The target is a lipoyl-binding domain-containing protein from Actinomycetes. Its site is a surface of β-strands and neighboring loops, and the binder is an antibody Fv.

Target sequence: MGDVVPVKMPKLTMAATEATFLEWLVEDGAAVAEGEPIYTVATDKVENEVESPATGTLRHGDAEPETDYPVGTQLGMIETR

Starting antibody: VH: QVQLQESGPGLVKPSETLSLTCTVSGFSISGLERHWVRQAPGKGLEWLGVILSPRLTTYNTPFTSRLTISVDTSKNQFSLKLSSVTAADTAVYYCAREGNTEDEHWGQGTLVTVSS VL: EIVLTQSPDFQSVTPKEKVTITCRASQSVRSWLHWYQQKPDQSPKLLIKHATTLESGIPSRFSGSGSGTDFTLTINSLEAEDAATYYCQQSDLYPYTFGQGTKLEIK

Predicted structure:
């Protein structure tokens, strides 16, 4: 039984308290590698790709496109093994 | 402005299923995390599990065979079912949303006693 | 599973003194470490999120520091109302876990 790793809205700058979720880059249920871009977010008109924190199967939560979420909001999970 | 309230029976017989509902009301905030946490009398906090979407849950290891967390997003509610309860499951049960957000909210808690 | 060990388990303190509570994680939780206050018969109340960020509405005498495995909650001039049990909690890995708690009483 492997770990389950949260996929979190990252802290992109020291002052950021939230960011806009744009889209998943990898489909729900697909395999991902640690370091692979898995979704995009926006801060101050700049889009950023966010990398997977682990190798495993990506599961999407209910995040909605173009919606602001606080830093640390769990957007999904990586099921390892 | 966001408020969470647990509801359900306060007394459950051994071997039966403990069932609770958390109703979320107030300001509409996109929150994805819906957690259940419990605290046995005089003891520390124990995280039970989370639901991120109707089909996406994860549970604390001791509860994987007995625990079901579900959500009804149309009613802004989420629920807990814990099967095959024993006296060890007597606790105050809390529902909570987003344990690490600026607007984290906990319900007031409800005591569930497992007793014959 | 990440184990969080708090120190001390219990402390009796004099008002106006500085109080320090520590939390040690069994592996790095980066900055996904949070502090809660719980008074008798109340739900837990978030004080500090992301190791160092003070939650809205929490008095400035509370502060948090640390990253990785070693974290500290500081109360810089204890008030009588701060008598409570304090918990650290990590959200870096499922299952989420809490420290065993630190009970503060007023001397």
């Amino acid at each position: 039984m492997g770990d389950v790793v949260p996929v979190k809205m990252p802290k992109l700058t020291m002052a950021a308290t939230e960011a806009t979720f744009l889209e998943w880059l990898v489909e729900d249920g697909a395999a991902v590698a640690e370091g692979e871009p898995i979704y995009t977010v926006a801060t101050d008109k700049v889009e950023n790709e966010v990398e997977s924190p682990a190798t495993g199967t990506l599961r999407h939560g209910d995040a909605e496109p173009e919606t602001d979420y606080p830093v640390g909001t769990q957007l999904g999970m990586i099921e390892t093994r | 402005q966001v408020q969470l309230q647990e509801s359900g029976p306060g007394l459950v017989k051994p071997s039966e299923t403990l069932s609770l509902t958390c109703t979320v009301s107030g300001f509409s905030i996109s929150g994805l995390e819906r957690h259940w946490v419990r605290q046995a009398p005089g003891k520390g906090l124990e995280w039970l599990g989370v639901i991120l979407s109707p089909r996406l849950t994860t549970y604390n290891t001791p509860f994987t065979s007995r625990l079901t967390i579900s959500v009804d997003t149309s009613k802004n509610q989420f629920s807990l079912k814990l099967s095959s309860v024993t006296a060890a499951d007597t606790a105050v049960y809390y529902c909570a949303r987003e344990g690490n957000t600026e607007d984290e909210h906990w319900g007031q808690g409800t005591l569930v006693t497992v007793s014959s | 599973e990440i184990v969080l060990t708090q120190s001390p388990d219990f402390q009796s303190v004099t008002p106006k003194e500085k109080v320090t509570i520590t939390c040690r994680a069994s592996q790095s939780v980066r900055s996904w470490l949070h502090w809660y206050q719980q008074k008798p018969d109340q739900s837990p109340k978030l004080l500090i999120k992301h190791a160092t960020t003070l939650e809205s509405g929490i008095p400035s005498r509370f502060s948090g520091s640390g990253s990785g495995t070693d974290f500290t909650l500081t109360i810089n001039s204890l008030e009588a109302e701060d008598a409570a049990t304090y918990y650290c909690q990590q959200s870096d890995l499922y299952p989420y876990t809490f420290g065993q708690g630190t009970k503060l009483e007023i001397k």

Numbering runs sequentially along each chain. Structures and outcomes alike are computed predictions, unconfirmed by experiment. Each variant is built on the best design so far, called the template, and compared with it.

Variant 1 combines heavy-chain R55E with light-chain D92E. The arginine has no stable contact, and the aspartate only grazes target P6. In this model, the pair appears to leave the antibody far better at binding. Heavy-chain E55 lies at the edge of target R59, and light-chain E92 brushes target P6 and K8, suggesting a benefit from placing acids near positive charges. Both swaps enter the template.

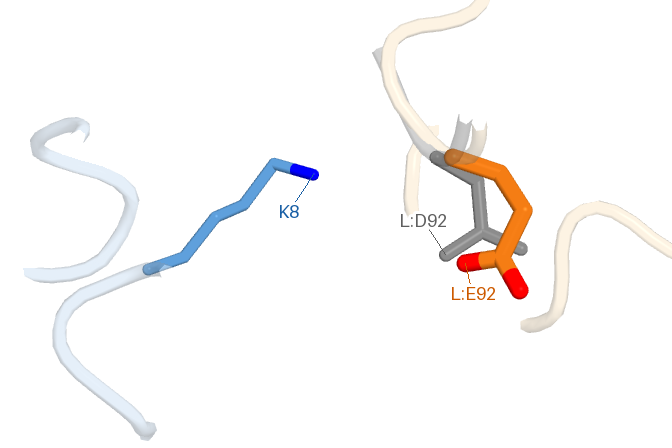
Light-chain D92E beside target K8, with the old side chain gray, the new one orange and target residues blue. The close-ups each come from a single predicted structure, whose polar contacts are dashed; some don't hold up in repeat predictions, and the text doesn't count them.

Variant 2 makes heavy-chain R34Y and L52N. The arginine forms a salt bridge with target D62, while the leucine rests against target Q74, G76 and M77. The predicted effect on binding is a large reduction. The tyrosine finds no lasting partner, and the asparagine only skims target D62 and Q74. A polar amide probably replaces leucine's packing poorly, though either swap could be responsible.

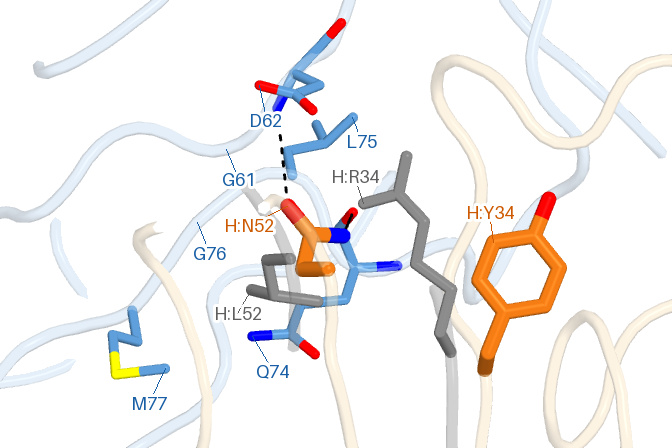
Heavy-chain L52N and R34Y with target D62, Q74, G76 and M77.

Variant 3 pairs heavy-chain R34K, at the same bridge to target D62, with light-chain Y94Q. The tyrosine covers target V4, V5, P6 and M77 and hydrogen-bonds to Q74 and the V4 backbone. Per the model, binding moves upward, and both swaps are kept. The lysine holds no steady contact, so the salt bridge seems dispensable. The glutamine preserves both hydrogen bonds, while heavy-chain T58 now meets target V4 and heavy-chain D103 meets target P70. With other contacts lost, the source of the gain is unclear.

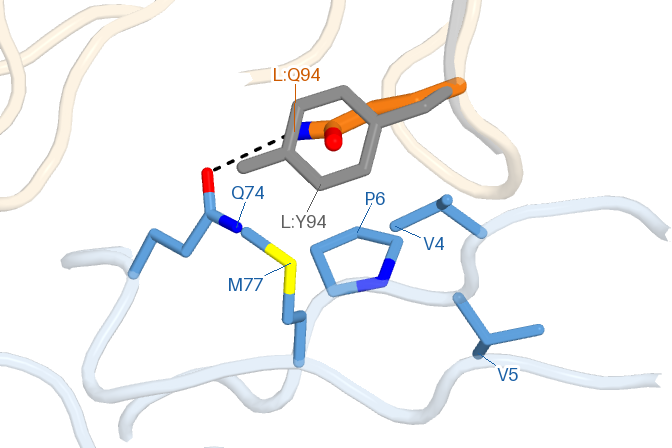
Light-chain Y94Q among target V4, V5, P6, Q74 and M77.

Variant 4 examines light-chain T53P and L93V. The threonine lightly touches target K11, and the leucine lies against target D3. Predicted binding is greatly diminished. The valine still reaches target D3, but the proline has no regular partner, and heavy-chain E33 loses its hydrogen bond to the backbone of target Q74. Altered loop shapes may be disturbing distant contacts.

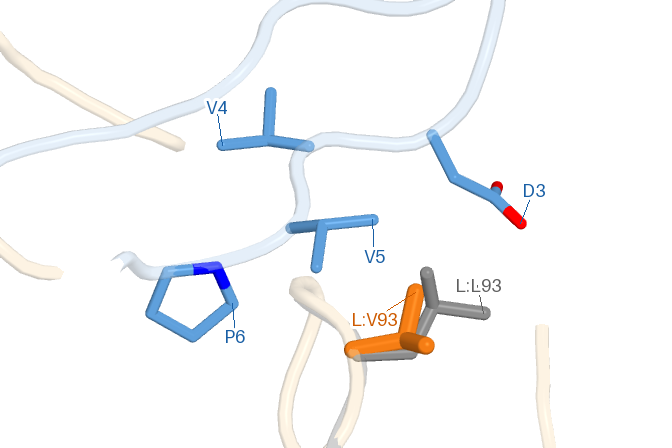
Light-chain L93V along target D3, V4, V5 and P6.

Variant 5 carries heavy-chain E33Q and T58P with light-chain S91D. The glutamate bonds to the backbone of target Q74, the threonine touches target V4, and the serine's backbone bonds to target K8. The swaps appear to leave the modelled antibody far worse at binding. The proline meets target M77 and the aspartate keeps the bond to target K8, but the glutamine contacts target Q74 without a hydrogen bond. That loss is one plausible cost.

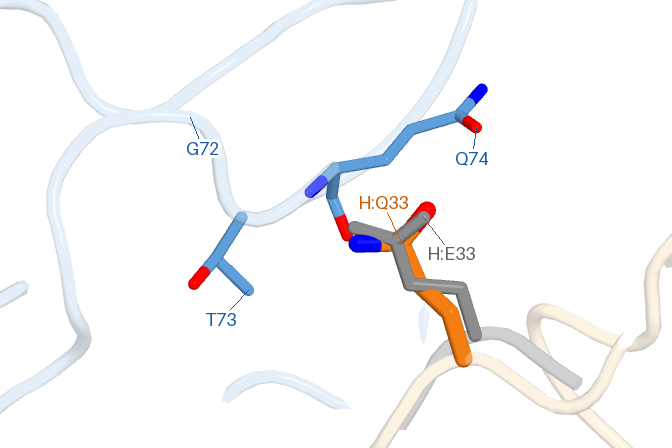
Heavy-chain E33Q beside target G72, T73 and Q74.

Variant 6 brings together heavy-chain L32P and L56Y and light-chain L93V. These leucines contact target Y69, R59 and D3, respectively. The computed effect on binding is a large reduction. The antibody cannot be placed reliably on the target, so contacts offer no explanation.

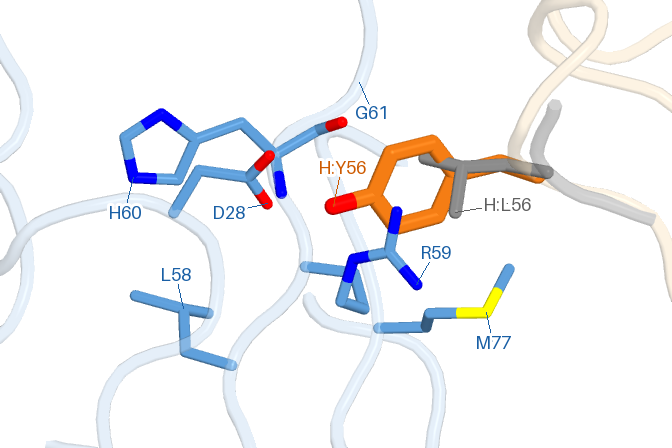
Heavy-chain L56Y, overlaid on the template's pose, near target D28, R59 and M77.

Variant 7 makes heavy-chain G31K and E102L. The glycine grazes target D62 and Y69, while the glutamate rests on target P70 near the like charge of target E18. Predicted binding moves downward. The lysine only brushes target E64 and Y69, the leucine has no settled contact, and heavy-chain D103 leaves target P70. Lost packing may outweigh any relief of repulsion.

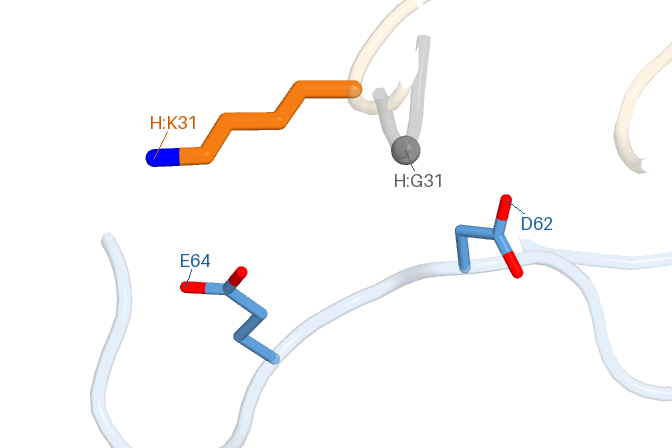
Heavy-chain G31K near target D62 and E64.

Variant 8 examines heavy-chain T58N and light-chain S91R, replacing residues that touch target V4 and K8, respectively. Modelled binding is diminished. The asparagine contacts target V4 and M77, and the arginine retains the backbone bond, but the third heavy-chain loop loses contacts with target P70 and G72. A bulky cation probably sits poorly beside target K8.

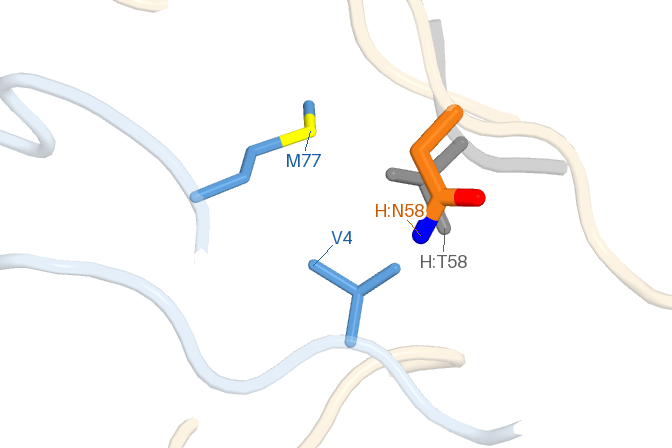
Heavy-chain T58N with target V4 and M77.

Variant 9 joins heavy-chain L52H to light-chain L93T. The first leucine covers target Q74, G76 and M77, and the second touches target D3. In this model, the antibody appears far worse at binding. No dependable bound arrangement emerges, so the idea that these positions need nonpolar side chains remains an inference.

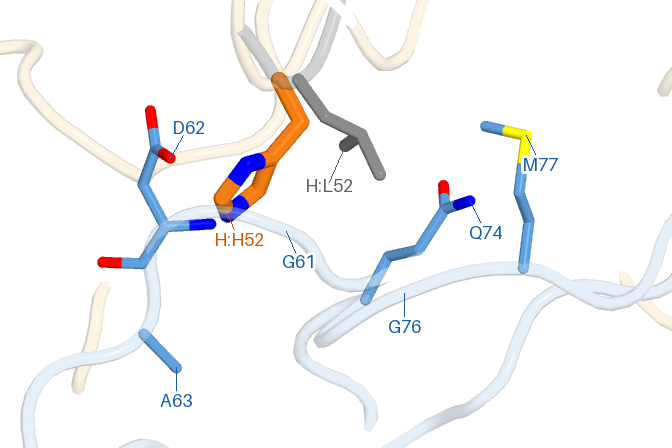
Heavy-chain L52H, overlaid on the template's pose, among target D62, Q74, G76 and M77.

Variant 10 combines heavy-chain E33L and light-chain S91A, at residues hydrogen-bonded to target Q74 and K8, respectively. The predicted effect is a large reduction in binding. The alanine keeps the backbone bond, but the leucine merely leans on target Q74, and the antibody shifts position. A hydrocarbon side chain cannot accept a hydrogen bond, which may remove an anchor.

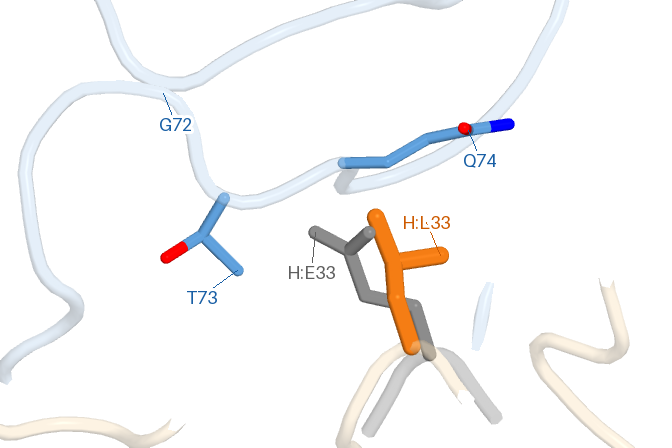
Heavy-chain E33L beside target G72, T73 and Q74.

Variant 11 makes light-chain S91G and E92R. The serine bonds to target K8, and the glutamate skims target V5, P6 and K8. Per the model, binding moves sharply downward. The glycine preserves the backbone bond, while the arginine brushes only target V5 and P6. Repulsion from target K8 and a more flexible loop could both contribute.

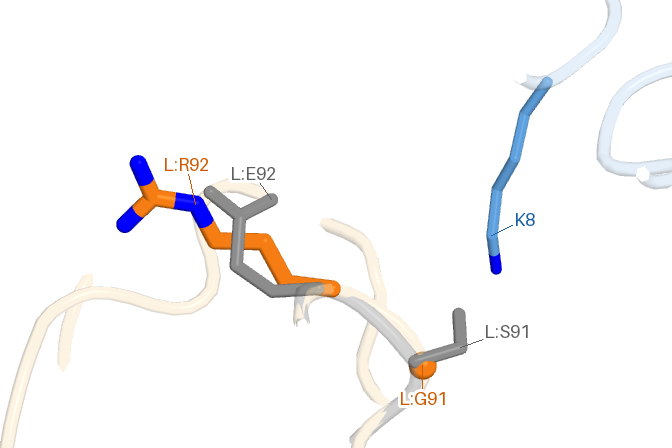
Light-chain S91G and E92R near target K8.

Variant 12 examines heavy-chain T101W and light-chain S91Y. The threonine sits against target P70 and G72, and the serine bonds to target K8. Computed binding is greatly diminished. The tyrosine adds packing against target K8 and G72, but the tryptophan scarcely reaches target P70, which heavy-chain E102 and D103 both release. The large rings may crowd the third heavy-chain loop away.

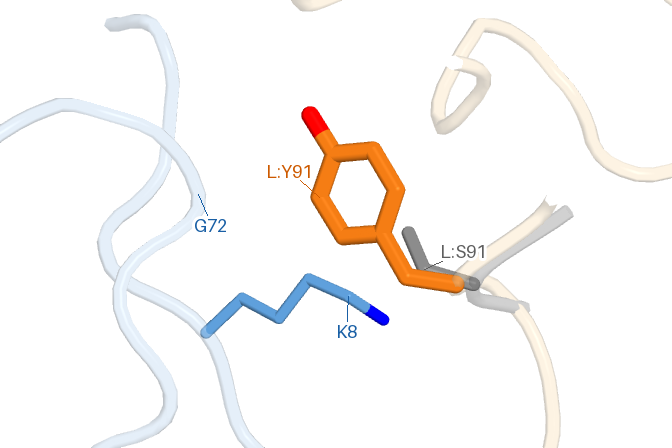
Light-chain S91Y with target K8 and G72.

Variant 13 pairs heavy-chain D103L with light-chain Q94V. The aspartate contacts target P70, while the glutamine touches target P6 and hydrogen-bonds to target V4 and Q74. The pair appears to leave the modelled antibody far worse at binding. Its placement is too uncertain to show why, although neither new side chain can form hydrogen bonds.

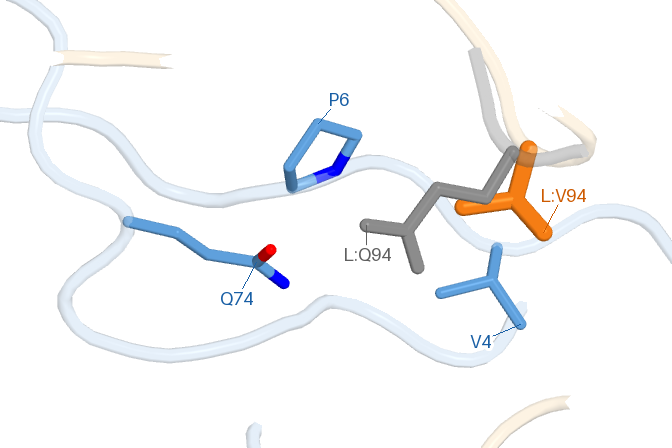
Light-chain Q94V, overlaid on the template's pose, with target V4, P6 and Q74.

Variant 14 carries heavy-chain E98L with light-chain Q94Y and Y96F. The glutamate grazes target P70, the glutamine engages target V4, P6 and Q74, and the tyrosine rests on target P6. The predicted effect on binding is an improvement, and all three swaps enter the template. Both new rings lie against target Q74, which gains hydrogen bonds from heavy-chain H35 and the backbone of heavy-chain L98. Light-chain Y94 also reaches target M77. A closer fit around target Q74 is the likely benefit, though no single swap can be credited.

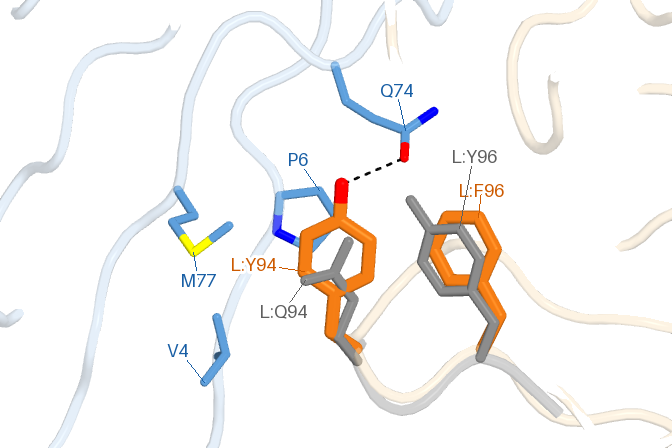
Light-chain Q94Y and Y96F among target V4, P6, Q74 and M77.

Variant 15 combines heavy-chain L56E with light-chain W32Q. The leucine lies across target R59 and M77, and the tryptophan covers target K8 and G72. Predicted binding moves sharply downward. The glutamate still touches target R59 but approaches the acidic target residues D28 and E79, while the glutamine exchanges broad packing for a hydrogen bond to target K8. Repulsion and lost aromatic surface are both plausible causes.

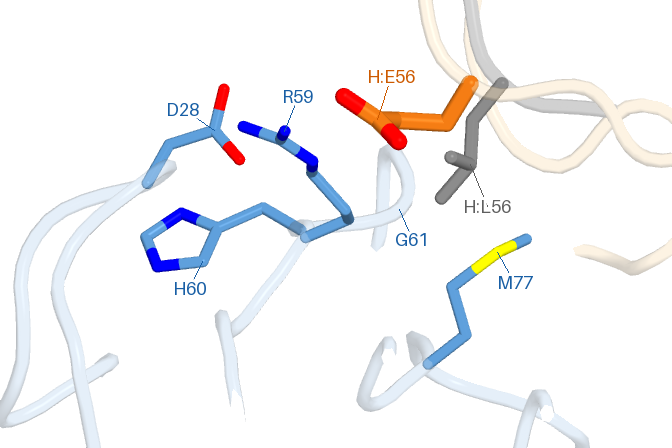
Heavy-chain L56E near target D28, R59 and M77.

The best design overall is variant 14, which has a confidently modelled interface and is predicted to bind far better than the start. It carries heavy-chain R34K, R55E and E98L and light-chain D92E and Y96F, with light-chain position 94 back at tyrosine.

Final antibody: VH: QVQLQESGPGLVKPSETLSLTCTVSGFSISGLEKHWVRQAPGKGLEWLGVILSPELTTYNTPFTSRLTISVDTSKNQFSLKLSSVTAADTAVYYCARLGNTEDEHWGQGTLVTVSS VL: EIVLTQSPDFQSVTPKEKVTITCRASQSVRSWLHWYQQKPDQSPKLLIKHATTLESGIPSRFSGSGSGTDFTLTINSLEAEDAATYYCQQSELYPFTFGQGTKLEIK

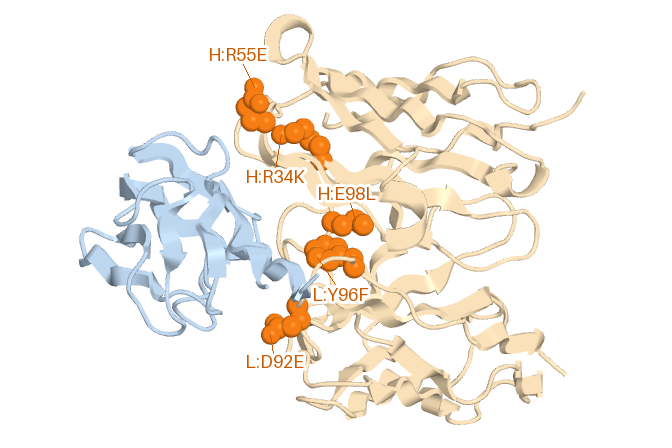
The final complex, with the target pale blue, the antibody pale orange and side chains that differ from the start as orange spheres.

The predictions favor a binder that surrounds target Q74 with both hydrogen bonds and packing, supplied by heavy-chain E33, H35 and the L98 backbone and by light-chain Y94 and F96. Light-chain position 94 accepts tyrosine or glutamine, each of which bonds to target Q74 and pairs with the backbone of target V4. Leucines at heavy-chain 52 and 56 suit the surface around target M77. Near target K8, the favored light-chain residues are an aromatic W32, a small polar S91 and an acidic E92, which forms a salt bridge with that lysine in the final model. An acid also appears to suit heavy-chain 55, whereas a salt bridge to target D62 seems optional.

The predictions disfavor replacing heavy-chain E33 or light-chain S91 and L93, putting polar residues at heavy-chain 52 or 56, adding positive charge beside target K8, and placing bulky nonpolar residues at heavy-chain 101 to 103 near target P70. Because every variant combines swaps, these preferences are inferred from groups of changes and are firmest where several variants agree.